# Side-chain chemistry at a nanobody interface with Endonuclease V

The site studied here, on Endonuclease V from Candidatus Verstraetearchaeota, places leucines and isoleucines close to charged and polar side chains. A binder must cover the nonpolar surface without burying a charge that has no partner. All structures and binding outcomes described here are computational predictions, not experimental measurements.

Target sequence: MFNIEKAINAQILISRKIIEKKLEKEPKTICGMDISYKNDFGYGVAVILSYPDLKLIDVVITKKKPPIPYLPTFLGFREIPFLFELIKKAKSDLYIINGHGICHPRRCGIATHFGVCFNVPTIGIAKKLIKGFKLVNDNVLFNNEIVGKKYKNFYISIGNLITLEDAFNIIKNCTKYSLPEPLRLAHNISKNISRDDKNE

Starting nanobody (VHH): EVQLQASGGGLVQAGGSLRLSCAASRSIGRFVYAGWYRQAPGKQRELVASIYAGGSTEYPDSVKGRFAISRDNAENTVYLQMNSLKPEDTAVYYCNTDAPADGDFWGQGTQVTVSS

Predicted starting complex, target first:
Amino acid sequence: MFNIEKAINAQILISRKIIEKKLEKEPKTICGMDISYKNDFGYGVAVILSYPDLKLIDVVITKKKPPIPYLPTFLGFREIPFLFELIKKAKSDLYIINGHGICHPRRCGIATHFGVCFNVPTIGIAKKLIKGFKLVNDNVLFNNEIVGKKYKNFYISIGNLITLEDAFNIIKNCTKYSLPEPLRLAHNISKNISRDDKNE
Amino acid sequence: EVQLQASGGGLVQAGGSLRLSCAASRSIGRFVYAGWYRQAPGKQRELVASIYAGGSTEYPDSVKGRFAISRDNAENTVYLQMNSLKPEDTAVYYCNTDAPADGDFWGQGTQVTVSS
């Protein structure tokens, strides 16, 4: 049985380990990670591109049964098992995750959860804000702190080992359509695979 | 602008084989996804083969074991080998690809007609 009190406590502990710092070098690779669900299975995809020229380096795919149903603000506990399998084969200088980073009630969205647990630089990308977060101009505010930034039709927040300024610049440079390119590809592949896989 | 050219269609007897190819009009990045689709008159377009950058393939039951999707090492050309063709395979066949920064493209169709 999923224990919400233990999950909240874990998120708070993880949030205390966030490191916000500038990247020492521009990343040479960026990796987008997303999961799509159909029936009882999730289909996780990591797409690694060179940066800034956005050439394909690798695609890693995993299929798993999610451990819990979707619960608002607890996405990390549903999706970390997928990201754990993906990162074994998908090594990159920076990870762009479908979901929030610090733009989360306990500063522990999936991008932070992943970035702290695996000690890697992460950015969270989400299309919707969580209840209680305010948009003022293009800045996302929570408790008078800037925790994210709007760009086009999505929101950027740091996960770990990056500043919001560096995250914004990298996302701007790799967004060719409506999403950062490695994330657009990961999303589309995960949806296609979930649709195409019939026999399990 | 990228254009995909599908070719290799034609008239074939039932039980025969055809190989379709789909090539980009200019050099583009390695495909992360490619698919072949078909559309018979009065029917909706349906997927018949998918291939992903990792090499995995998917097929609907109607063609599994008879059709094989592949791509060349340069990843600019996608193929569909169609064996043991049936009259029900008669359709216009379309290719679709997705590549980093270049995007999602559809080719012009090529007609496949299988006579009994």
């Amino acid at each position: 049985m999923f224990n919400i009190e233990k999950a909240i406590n874990a998120q708070i502990l993880i949030s205390r380990k966030i490191i916000e710092k500038k990247l020492e070098k521009e990343p040479k690779t960026i990796c987008g990670m997303d999961i799509s669900y159909k029936n009882d299975f999730g289909y996780g995809v990591a797409v690694i591109l060179s940066y800034p020229d956005l050439k394909l380096i690798d695609v890693v795919i995993t299929k798993k049964k999610p451990p819990i149903p979707y619960l608002p603000t607890f996405l990390g506990f549903r999706e970390i098992p997928f990201l754990f399998e993906l990162i074994k084969k998908a090594k990159s200088d920076l990870y762009i995750i479908n979901g929030h980073g610090i733009c989360h009630p306990r500063r522990c969205g999936i991008a932070t959860h992943f970035g702290v647990c695996f000690n890697v630089p992460t950015i969270g990308i989400a299309k919707k804000l969580i209840k209680g977060f305010k948009l003022v101009n293009d800045n996302v505010l929570f408790n008078n702190e800037i925790v994210g930034k709007k760009y086009k039709n999505f929101y950027i927040s740091i996960g770990n080992l990056i500043t919001l300024e560096d995250a914004f610049n990298i996302i701007k440079n790799c967004t060719k359509y409506s999403l950062p390119e490695p994330l657009r590809l990961a999303h589309n592949i995960s949806k296609n695979i979930s649709r195409d896989d019939k026999n399990e | 602008e990228v254009q995909l050219q599908a070719s290799g269609g034609g008239l074939v007897q039932a039980g025969g084989s055809l190989r379709l190819s789909c090539a980009a009009s200019r050099s583009i990045g390695r495909f992360v996804y490619a698919g072949w689709y078909r559309q018979a008159p009065g029917k909706q377009r349906e997927l018949v083969a998918s291939i992903y950058a990792g090499g995995s393939t998917e097929y609907p039951d109607s063609v599994k074991g008879r059709f094989a999707i592949s791509r060349d090492n340069a990843e600019n050309t996608v193929y569909l080998q169609m064996n043991s063709l049936k009259p029900e395979d008669t359709a216009v066949y379309y290719c679709n690809t997705d590549a980093p920064a270049d995007g999602d493209f559809w080719g012009q169709g090529t007609q496949v007609t299988v006579s009994s």

Numbering runs sequentially along each chain and follows no antibody scheme. Mutations are in the binder, and each design is compared with the current lead, the best design up to that point.

## E58H

Glu58 lies in CDR2 of the starting nanobody, whose placement on the target is too uncertain to assign contacts. With histidine there, the design is far more likely to bind, by the model, and becomes the current lead. His58 packs against target Asp196. The mutation probably removes repulsion between two carboxylates while supplying a ring to lie against the aspartate.

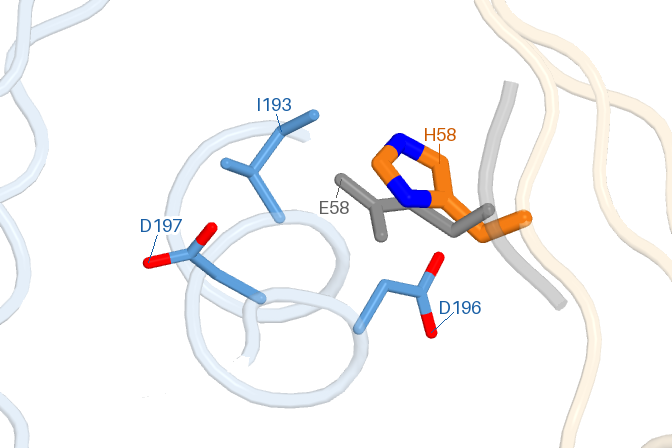
E58H beside target Ile193, Asp196 and Asp197, with the old side chain gray, the new one orange and target residues blue. In every panel, a dashed line is a polar contact in that particular model; some don't hold up in repeat predictions, and the text doesn't count them.

## V32W and D98W

Val32 in CDR1 rests against target Leu56 and Ile189, while Asp98 in CDR3 forms a salt bridge with target Arg184 and a hydrogen bond to Asn188. Replacing both with tryptophan is predicted to be very harmful. The model finds no reliable binding arrangement. Crowding at 32 or the lost charge at 98 could each be responsible.

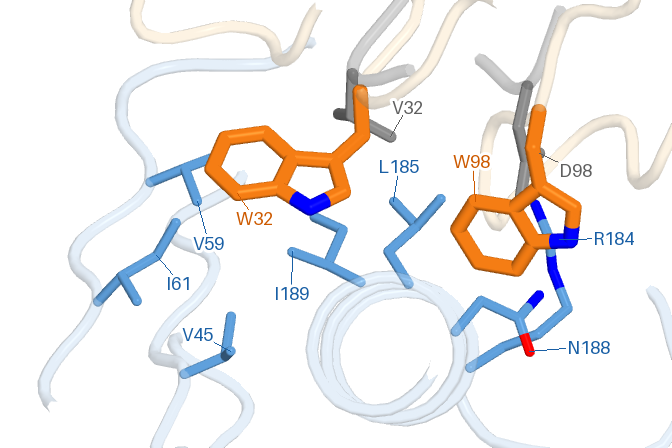
V32W and D98W laid onto the earlier pose, near target Arg184, Asn188 and Ile189.

## F31L and H58Y

Phe31 in CDR1 only grazes target Leu56, and His58 lies against target Asp196. The paired mutations are predicted to be helpful, and both enter the current lead. Leu31 makes no lasting contact, whereas Tyr58 spreads over target Ile193, Asp196 and Asp197. Binder Ala53 also reaches target Val59, although Asp98 loses its hydrogen bond to target Asn188. The broader ring may contribute, but neither mutation is tested alone.

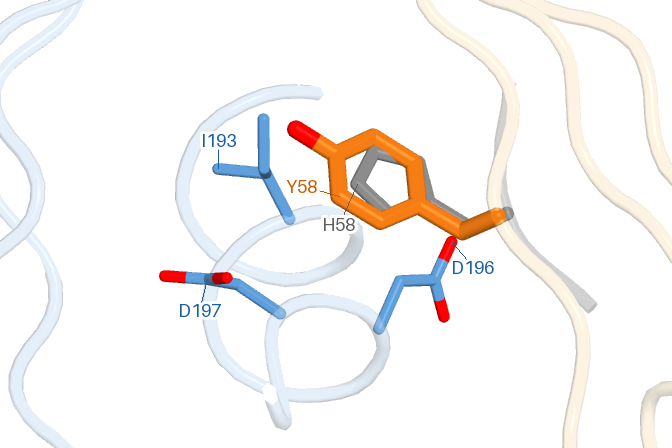
H58Y with target Ile193, Asp196 and Asp197.

## D98S

Asp98 pairs with target Arg184 in the current lead. Serine makes the nanobody much less likely to bind, by the model, and its placement becomes uncertain. Because serine is small, crowding is an unlikely cause, which points to the lost salt bridge.

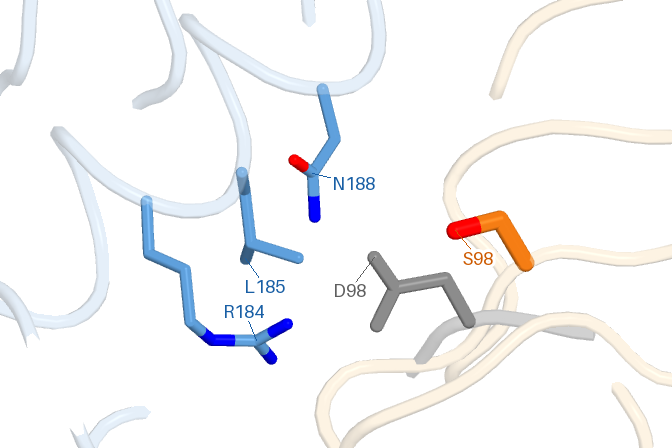
D98S with target Arg184, Leu185 and Asn188.

## Y52N

Tyr52 in CDR2 packs against target Ile189, Asn192 and Ile193, and hydrogen-bonds to Asp196 and the backbone of Asn192 and Ile193. The change to asparagine is predicted to be severely harmful. No dependable complex emerges. Asparagine can form hydrogen bonds, but probably lacks the reach and ring surface to serve all these partners.

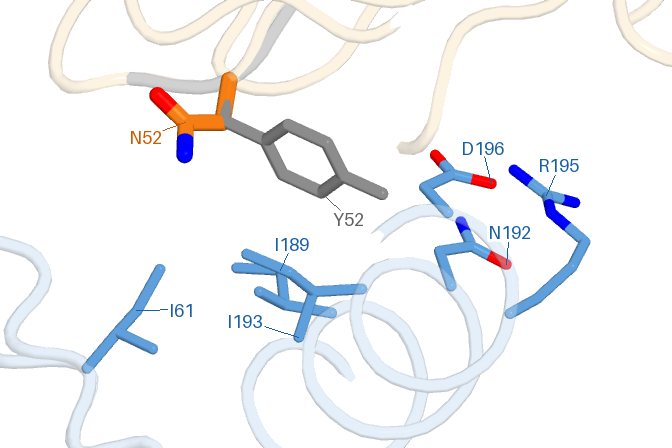
Y52N laid onto the earlier pose, near target Ile189, Asn192, Ile193 and Asp196.

## Y33M and Y59F

Tyr33 in CDR1 lies against target Asn192 and hydrogen-bonds to Arg195, while Tyr59 in CDR2 has no persistent target contact. By the model, the double mutant is far less likely to bind. Its position on the target is unresolved. Losing the ring and hydroxyl at 33 is the more direct explanation, though an indirect effect at 59 remains possible.

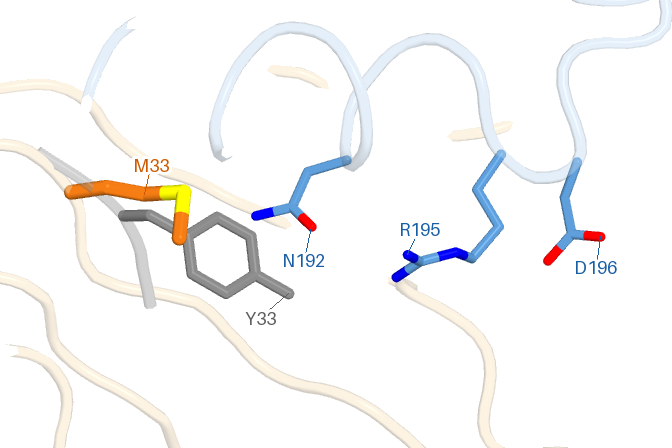
Y33M with target Asn192, Arg195 and Asp196.

## Y33H and Y58T

Tyr33 contacts target Asn192 and Arg195, and Tyr58 covers target Ile193, Asp196 and Asp197. Shortening both is predicted to be strongly harmful. His33 only brushes Asn192, and Thr58 retains just Asp196, with packing and a hydrogen bond. Binder Arg30 leaves target Leu56, and hydrogen bonds from binder Tyr37 to target Arg195 and from Tyr52 to the Asn192 backbone disappear. The smaller side chains appear to loosen the wider interface.

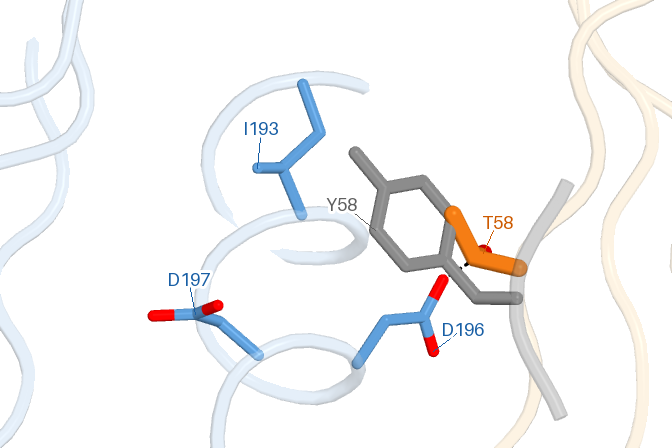
Y58T with target Ile193, Asp196 and Asp197.

## D102V

Asp102 in CDR3 hydrogen-bonds through its backbone to target Tyr177. Valine is predicted to be harmless but no real improvement, so it is not retained. The backbone bond survives, suggesting that this side chain matters little. Elsewhere, binder Ser50 and Ala101 gain contacts with target Arg195 and Leu54, respectively, while Tyr52 and Tyr58 each lose one with target Ile193.

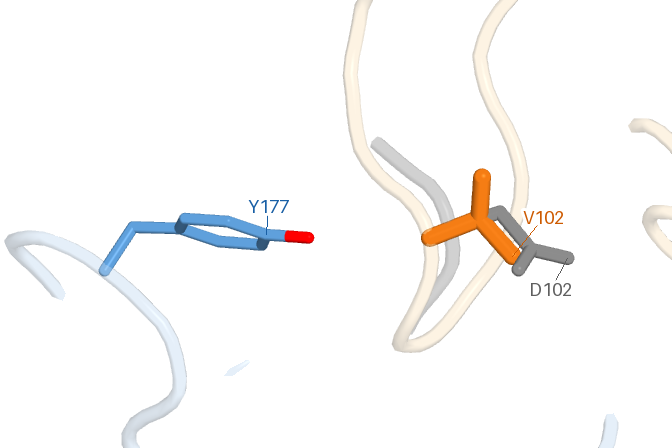
D102V beside target Tyr177.

## A101M

Ala101 in CDR3 makes backbone hydrogen bonds to target Tyr177 and Glu181. With methionine, the design is less likely to bind, by the model. Met101 keeps those bonds, adds one to target Lys176, and packs against Lys176 and Leu54. These contacts do not explain the decline, although ordering a long, flexible side chain may carry a cost.

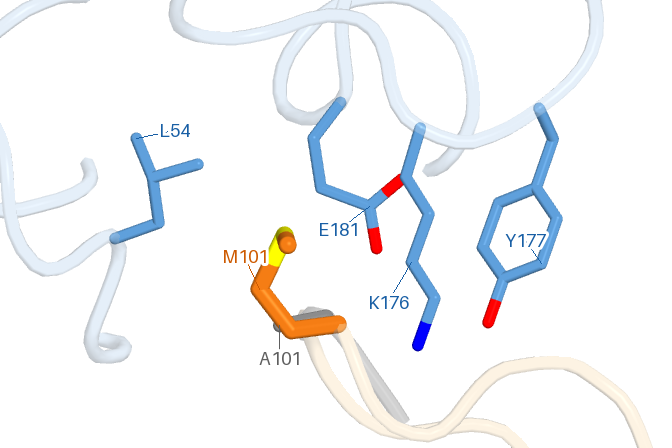
A101M with target Leu54, Lys176, Tyr177 and Glu181.

## Y33R

Tyr33, which contacts target Asn192 and Arg195, changes alone here. Arginine is predicted to be highly harmful. The model cannot settle on a complex. As with methionine and histidine, the tyrosine's fit against Asn192 is probably lost, and a positive charge near Arg195 may add repulsion.

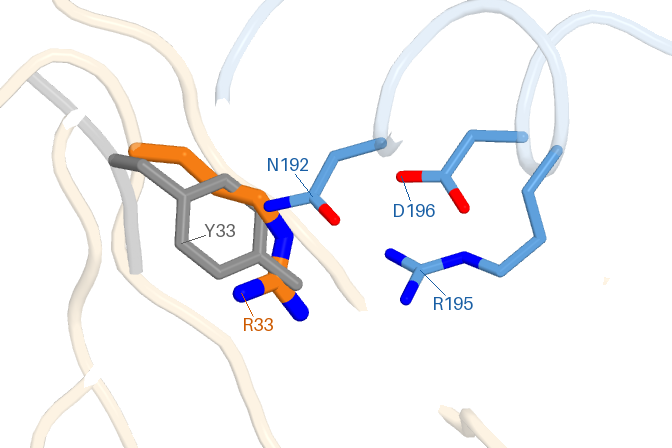
Y33R laid onto the earlier pose, near target Asn192, Arg195 and Asp196.

## S50I and Y59H

Ser50 in CDR2 hydrogen-bonds to target Asp196, whereas Tyr59 makes no steady contact. Together, the mutations leave the nanobody much less likely to bind, by the model. No well-defined arrangement remains. Isoleucine plausibly puts nonpolar bulk where the carboxylate needs a hydrogen-bond donor, but the change at 59 may share the blame.

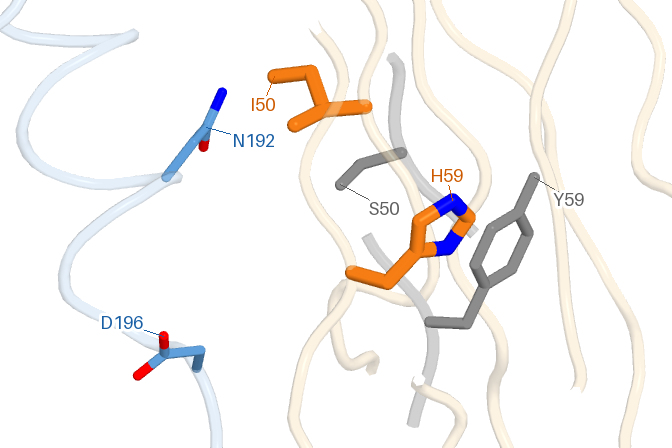
S50I and Y59H, with target Asn192 and Asp196.

## G103S

Gly103 in CDR3 lightly touches target Tyr177 and Arg184. Even the small step to serine is predicted to be very harmful. The binding mode becomes uncertain. Such light contacts explain little, but the loop may need glycine's backbone freedom or have no room for a side chain.

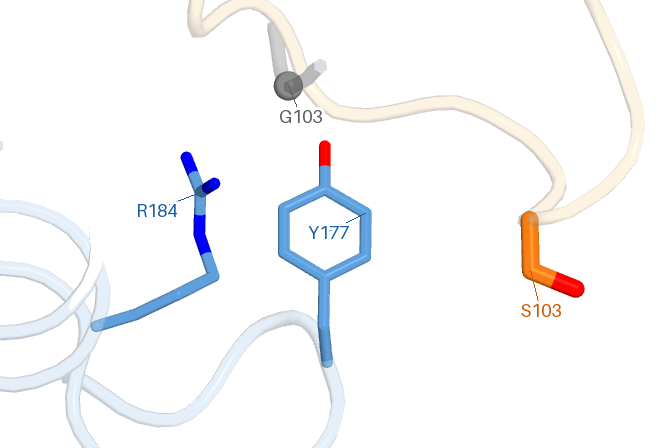
G103S laid onto the earlier pose, near target Tyr177 and Arg184.

## A101V

Ala101 engages target Tyr177 and Glu181 only through its backbone. Valine is predicted to be helpful and joins the current lead. Val101 preserves both hydrogen bonds and packs against target Leu54. Methionine also reaches that leucine, so valine's advantage probably lies in covering it with a compact, less flexible side chain.

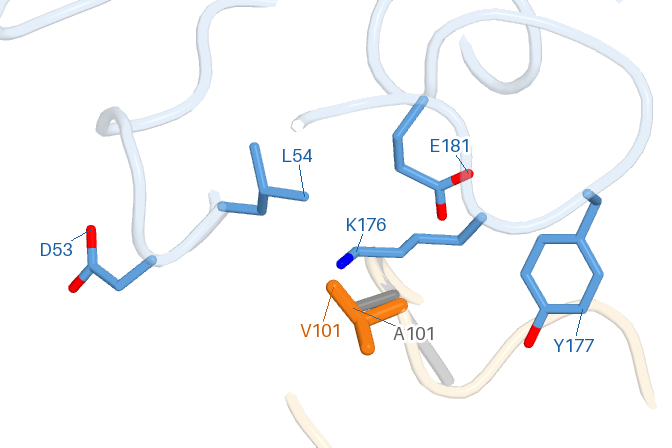
A101V with target Leu54, Lys176, Tyr177 and Glu181.

## P100M

Pro100 in CDR3 sits against target Leu49, Leu56 and Leu185. By the model, the methionine variant is far less likely to bind. It has no reliable placement. Since both residues are nonpolar, proline probably contributes through its compact shape and its restraint on the loop.

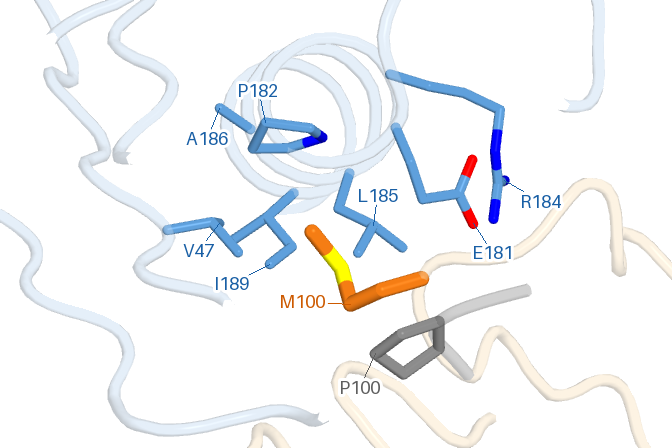
P100M laid onto the earlier pose, near target Val47, Leu185 and Ile189.

## Y58H and D104P

Tyr58 now packs against target Asp196 and Asp197, and Asp104 in CDR3 grazes target Arg184. This design is more likely to bind, by the model, and becomes the current lead. His58 packs against Asp196 and hydrogen-bonds to its backbone, while Pro104 still only grazes Arg184. Binder Ala99 gains a backbone hydrogen bond to Arg184 and Val101 reaches target Lys176, but Asp102 loses its bond to target Tyr177. Proline may stiffen CDR3 favorably, though its effect cannot be separated from histidine's.

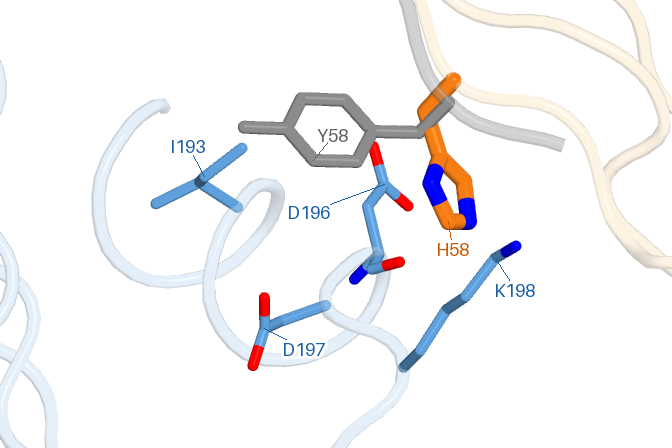
Y58H with target Ile193, Asp196, Asp197 and Lys198.

## D98Y

Asp98 holds a salt bridge to target Arg184 and, once again, a hydrogen bond to Asn188. Tyrosine is predicted to be severely harmful. The model no longer places the binder with confidence. Tryptophan, serine and tyrosine all lack the negative charge, making its loss the simplest shared explanation.

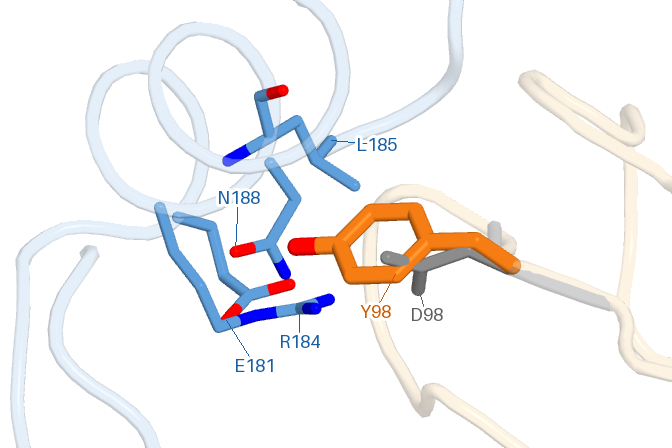
D98Y laid onto the earlier pose, near target Glu181, Arg184 and Asn188.

## Y33T and S50N

Tyr33 packs against target Asn192, and Ser50 hydrogen-bonds to target Asp196. The combination is predicted to be harmful and is not kept. Asn50 maintains the bond to Asp196, but Thr33 only skims target Ile189. Binder Arg30 gains a hydrogen bond to the target Ile57 backbone, while Tyr52 loses its bond to the Ile193 backbone. Lost ring packing at 33 is a plausible but unisolated cause.

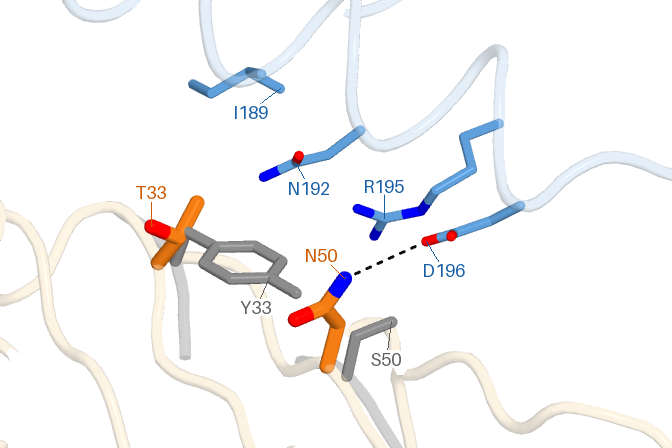
S50N and Y33T with target Ile189, Asn192, Arg195 and Asp196.

## What the predictions favor

The best design carries F31L, E58H, A101V and D104P. By the model, it is far more likely to bind than the starting nanobody, and its interface is predicted with confidence.

Final sequence: EVQLQASGGGLVQAGGSLRLSCAASRSIGRLVYAGWYRQAPGKQRELVASIYAGGSTHYPDSVKGRFAISRDNAENTVYLQMNSLKPEDTAVYYCNTDAPVDGPFWGQGTQVTVSS

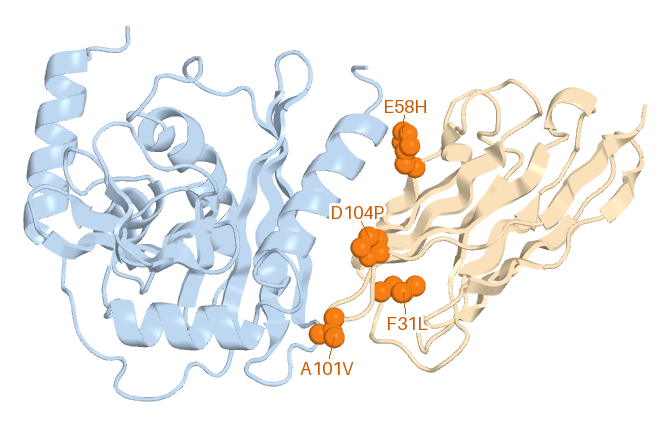
The final complex, with the target pale blue, the binder pale orange and side chains that differ from the start as orange spheres.

On the target's nonpolar surface, the predictions favor compact side chains: binder Val32 against Leu56, Leu185 and Ile189, Pro100 against Leu49, Leu56 and Leu185, and Val101 against Leu54. Along the helix, they favor binder Tyr33 on target Asn192 and Tyr52 across Ile189, Asn192 and Ile193.

The charged residues call for matched partners. Target Arg184 takes a carboxylate from binder Asp98 and backbone hydrogen bonds from Ala99 and Gly103. Target Asp196 suits hydrogen-bond donors at binder positions 50 and 52 and a histidine or tyrosine ring at 58. Binder Asp61 also pairs with target Lys198, close to the like-charged binder Lys64, though neither framework position is tested.

The predictions argue against an acid at binder position 58, loss of the acid at 98, replacement of Tyr33 or Tyr52, long flexible side chains at 100 or 101, and even a small side chain at 103.